# Nanobody substitutions against a Flavobacteriaceae protein

The target is a nucleotidyltransferase domain-containing protein from Flavobacteriaceae.

Target sequence: MTNKTLNRIINYIKIVADPESIILFGSFAKGNNNLHSDIDLLLIMEDVYFKNILVNQISHFISELSLRSDVLIHSKKEIEIANKDSFSFLGSIIKEGKIIYTKLR

Starting nanobody, numbered sequentially along the chain: EVQLVESGGGLVQAGGSLRLFCAASGFTVSRYFIAWLRQAPGKRREWVALITPRGVPIYADSVKDRFTISRDNAKNTVSLQMNSLKPEDTAIYFCARGSRGNSLLWGQGTQVTVSS

All structures and effects here come from computational predictions, not measurements.

## V56F

Could V56F weaken the starting design's interaction with the target?

Prediction: Unlikely; it should strengthen it greatly. In the binder's CDR2, Val56 packs against only the target's Ile15, whereas Phe56 also reaches Tyr12, Val16 and Gln57. The ring probably covers more of this largely nonpolar helical surface. The binder's Thr52 also gains a hydrogen bond to the Ile15 backbone. This candidate becomes the current lead.

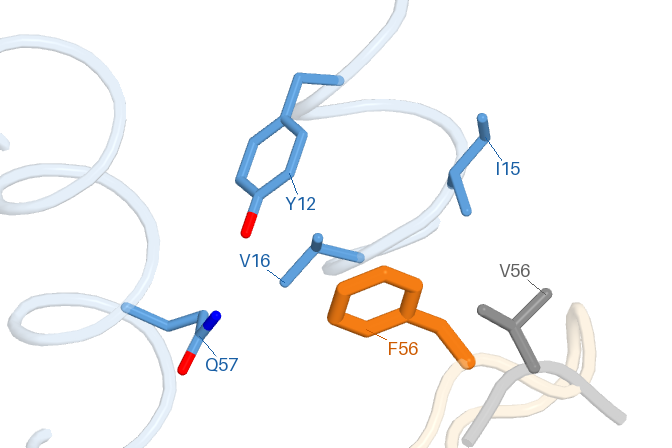
V56F beside target Tyr12, Ile15, Val16 and Gln57, with the old side chain gray, the new one orange and target residues blue. These views use one predicted model apiece and draw its polar contacts as dashes; the description keeps to bonds found in a majority of the models.

## T52W/F56L

How does T52W/F56L fare against the current lead?

Prediction: Far worse. Neither Thr52's backbone hydrogen bond nor Phe56's broad packing can be confirmed, because the binder has no reliable placement. Tryptophan may crowd the interface and leucine may cover too little, but these two CDR2 effects cannot be separated.

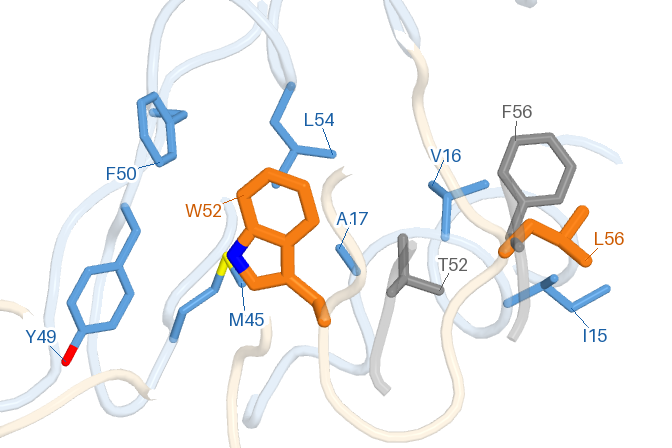
T52W/F56L with target Ile15, Val16, Ala17, Met45, Tyr49, Phe50 and Leu54.

## F33M

True or false: with F33M, the binder no longer binds as well as the current lead.

Prediction: False; it should bind better. In CDR1, Phe33 touches the target's Ala17, Met45, Tyr49, Phe50 and Leu54. Met33 keeps only Phe50 and Leu54, while the binder's Leu104 picks up Tyr49. A flexible chain may fit more comfortably than a rigid ring, despite touching less. This candidate is the new lead.

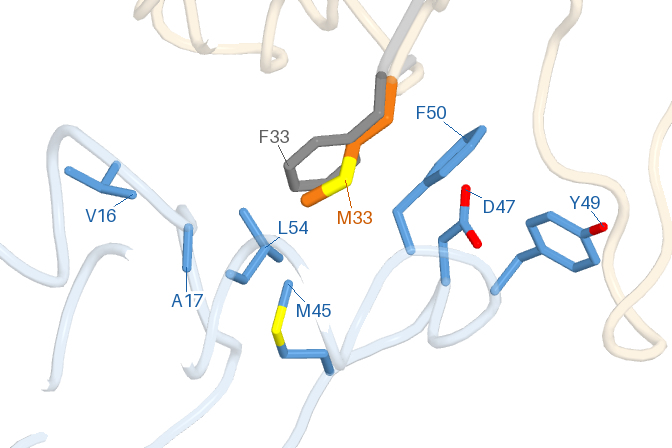
F33M among target Val16, Ala17, Met45, Asp47, Tyr49, Phe50 and Leu54.

## I58L

Might I58L weaken the interaction?

Prediction: Yes, probably by a lot. Ile58 in CDR2 rests against the target's Ile53 and Gln57, but Leu58 retains only Gln57. The binder's Phe56 also loses Tyr12 and Gln57, and its Arg54 loses Ile15. Moving the side chain's branch point seems to unsettle the surrounding loop.

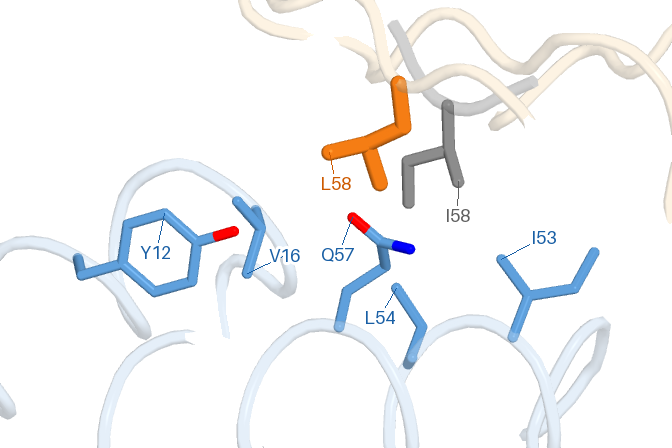
I58L near target Tyr12, Val16, Ile53, Leu54 and Gln57.

## T52P/G98V

How does T52P/G98V compare with the current lead?

Prediction: It fares much worse, with no dependable binding position. In the lead, the binder's Thr52 packs against target Val16 and now hydrogen-bonds to that residue's backbone, while Gly98 in CDR3 grazes target Asp47 and Phe50. Proline removes the hydroxyl and valine adds bulk, so either could be responsible.

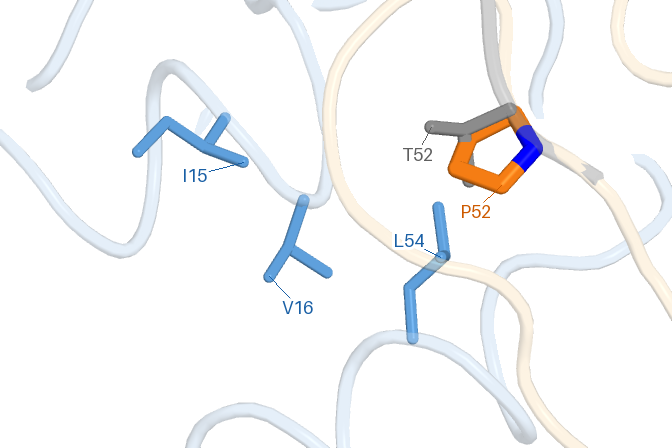
T52P, overlaid on the earlier design's pose, with target Ile15, Val16 and Leu54.

## T52E

True or false: T52E leaves the binder less able to bind than the current lead.

Prediction: True; it should bind far less well. The model cannot place this candidate with confidence. Glutamate is longer than threonine and cannot donate its hydrogen bond to the target's Val16 backbone. It probably also brings an unwelcome charge to a nonpolar spot.

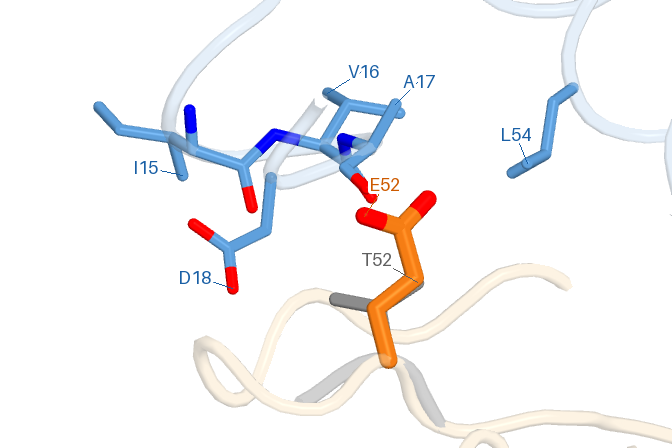
T52E, overlaid on the earlier design's pose, with target Ile15, Val16, Ala17, Asp18 and Leu54.

## R54I

Could R54I loosen the binder's hold?

Prediction: Yes, it likely does. Arg54 in CDR2 lies against the target's Ile15 and Asp18 and forms a salt bridge with the latter. Ile54 preserves only the Ile15 contact, suggesting that the positive charge matters beside this acidic loop residue.

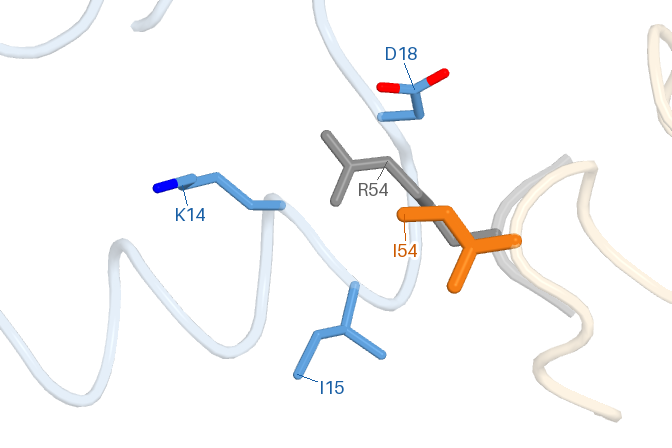
R54I next to target Lys14, Ile15 and Asp18.

## L50W/R54F

How does L50W/R54F measure up to the current lead?

Prediction: It fares far worse, and its position on the target is uncertain. The binder's Leu50, in CDR2, packs against target Phe50 and Ile53, where tryptophan may be too large. Phe54 cannot make arginine's salt bridge to target Asp18. Both substitutions could contribute.

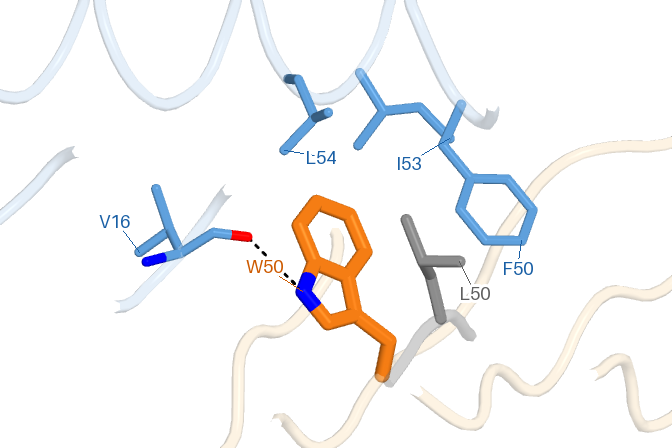
L50W with target Val16, Phe50, Ile53 and Leu54.

## L104Q

True or false: with L104Q, binding falls short of the current lead's.

Prediction: True, by a wide margin. Leu104 in CDR3 sits against the target's Tyr49 and Phe50, whereas polar Gln104 only brushes Tyr49. The binder's Leu50, Thr52 and Arg54 each lose a packing contact too. A new salt bridge from binder Arg100 to target Asp47 apparently cannot make up for the lost nonpolar packing.

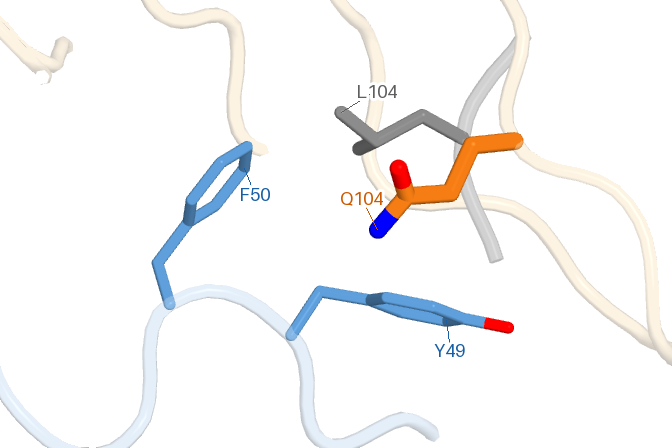
L104Q beside target Tyr49 and Phe50.

## I58S

Could I58S weaken the interaction with the target?

Prediction: Yes, it likely weakens it severely, leaving no convincing pose. Small, polar serine probably cannot fill the space that the binder's Ile58 occupies against target Ile53 and Gln57. Together with I58L, this suggests that both bulk and shape matter here.

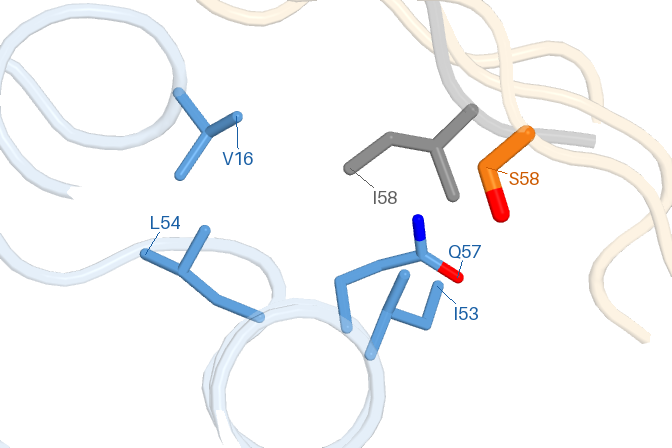
I58S with target Val16, Ile53, Leu54 and Gln57.

## T52L

Briefly, how does T52L fare relative to the current lead?

Prediction: Much worse, with no settled placement. Leucine avoids glutamate's charge, yet it is still larger than threonine and has no hydroxyl for the target's Val16 backbone. The site seems to need a compact hydrogen-bond donor.

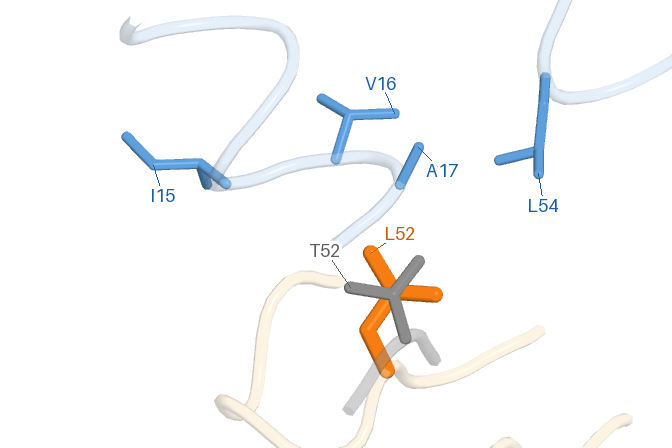
T52L near target Ile15, Val16, Ala17 and Leu54.

## L50M

True or false: with L50M, the binder no longer matches the current lead.

Prediction: True; it should bind far less well. The binder's Met50 keeps leucine's contacts with target Phe50 and Ile53 and even adds Leu54. These contacts do not explain the drop, though leucine's branched shape may fit better.

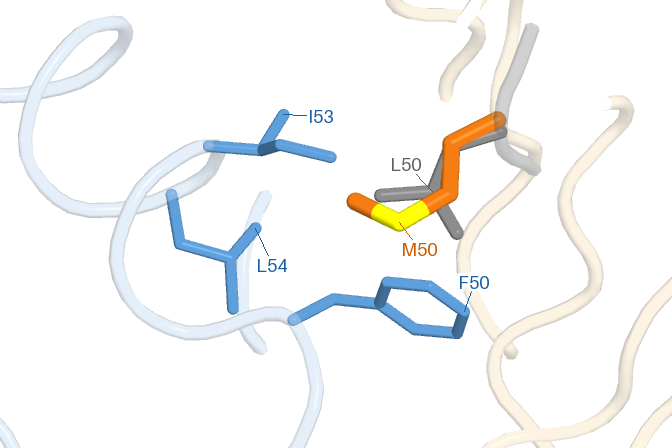
L50M against target Phe50, Ile53 and Leu54.

## S103M

Might S103M reduce binding?

Prediction: Yes, it probably does. Ser103 in CDR3 just grazes the target's Tyr49, and Met103 finds no lasting partner. Tyr49 gains contact with the binder's Met33 but loses Leu104, so the extra bulk may simply disturb a useful neighbor.

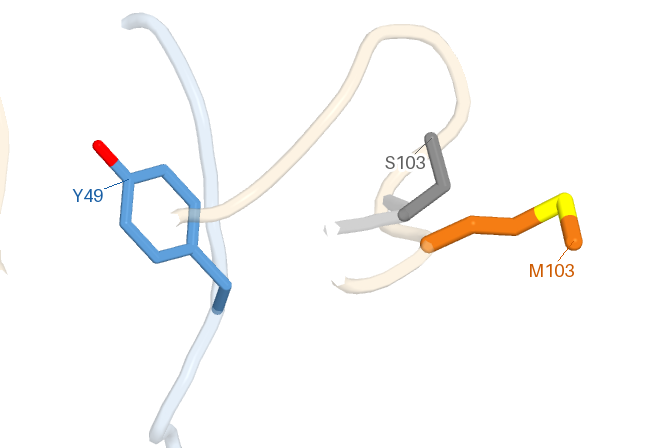
S103M near target Tyr49.

## F56W

How does F56W compare with the current lead?

Prediction: It fares far worse, with no trustworthy pose. Tryptophan is still aromatic, but its double ring may be too big for the space the binder's Phe56 occupies among target Tyr12, Ile15, Val16 and Gln57.

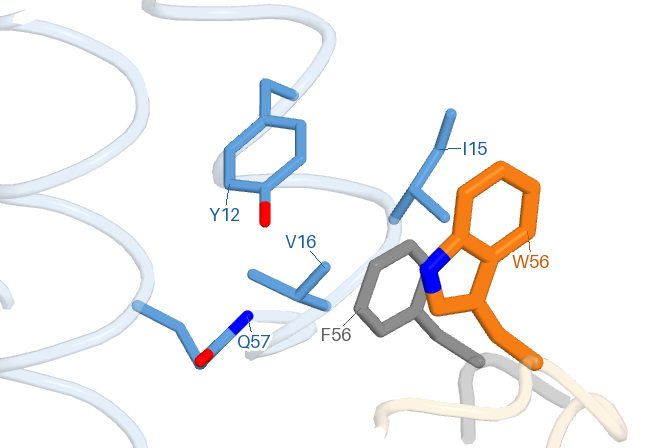
F56W among target Tyr12, Ile15, Val16 and Gln57.

## F56V

True or false: with F56V, the binder no longer binds as well as the current lead.

Prediction: True; it should bind much less well. Restoring valine leaves only target Ile15 in reach, and the binder's Ile58 loses target Ile53. With valine seemingly too small and tryptophan too large, phenylalanine looks well sized.

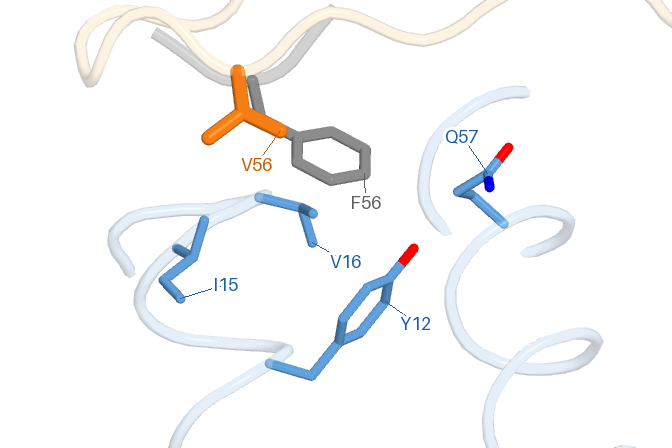
F56V with target Tyr12, Ile15, Val16 and Gln57.

## P53R/G98S

Could P53R/G98S weaken the interaction?

Prediction: Unlikely; it should strengthen it. In CDR2, Pro53 hardly meets the target's Asp18, whereas Arg53 packs against it, forms a salt bridge and hydrogen-bonds to its backbone, albeit near the like charge of target Lys103. In CDR3, Ser98 turns glycine's glancing contacts into a hydrogen bond with target Asp47 and packing against Phe50. The binder's Met33 also reaches Asp47. Both substitutions plausibly suit these acidic loops, but neither is tested alone. This candidate becomes the current lead.

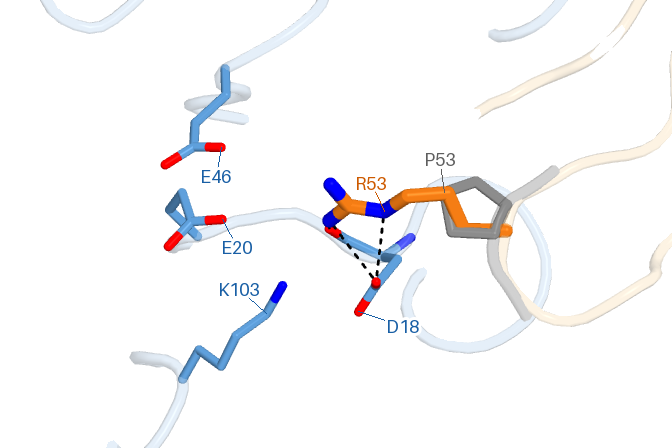
P53R with target Asp18, Glu20, Glu46 and Lys103.

## L50S

In short, how does L50S fare against the current lead?

Prediction: Far worse, and the model finds no reliable arrangement. Serine probably leaves a gap where the binder's Leu50 meets target Phe50 and Ile53. Since methionine also fares poorly, leucine's shape seems to matter along with its nonpolar character.

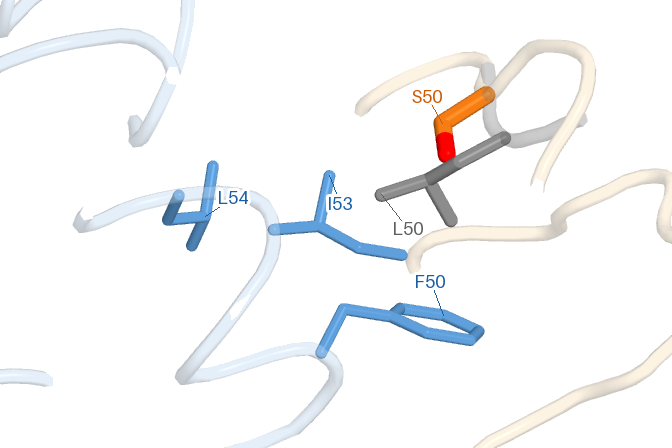
L50S beside target Phe50, Ile53 and Leu54.

## F33M/P53R/V56F/G98S

The best design overall carries these substitutions. It is predicted to bind far better than the starting nanobody, with a confidently modelled interface.

Final sequence: EVQLVESGGGLVQAGGSLRLFCAASGFTVSRYMIAWLRQAPGKRREWVALITRRGFPIYADSVKDRFTISRDNAKNTVSLQMNSLKPEDTAIYFCARSSRGNSLLWGQGTQVTVSS

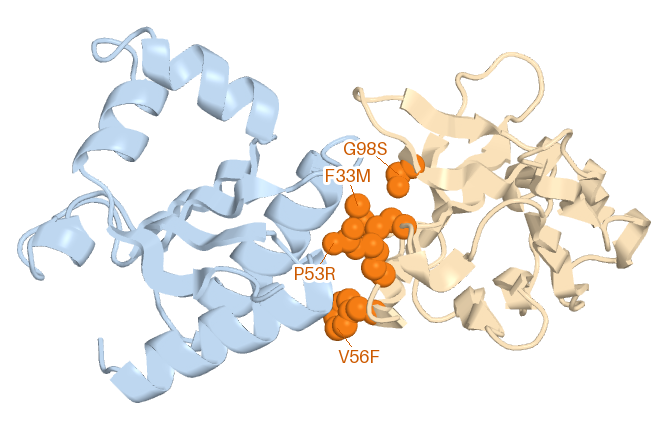
The final complex, with the target pale blue, the binder pale orange and side chains that differ from the start as orange spheres.

## What this target wants from a binder

The predictions favor closely fitted nonpolar side chains. The binder's Phe56 covers target Tyr12, Ile15, Val16 and Gln57, with Ile58 alongside on Ile53 and Gln57. Target Phe50 is surrounded by the binder's flexible Met33, branched Leu50 and Leu104, and small Ala35. Framework Trp47 meets target Ile53, and binder Asn102 meets target Tyr49, though these two positions and Ala35 are untested.

Favored polar groups have specific partners: the binder's compact Thr52 bonds to the target's Val16 backbone, and Arg54 pairs with target Asp18. Binder Arg53 and Ser98, supported only as a pair, engage Asp18 and Asp47 respectively.

On the binder, the predictions argue against enlarging Thr52 or Ser103, removing Arg54's charge, putting valine or tryptophan at 56, or placing polar residues at 50, 58 or 104. Even conservative substitutions such as I58L and L50M are costly in the model, and touching more of the target does not by itself mean a better fit.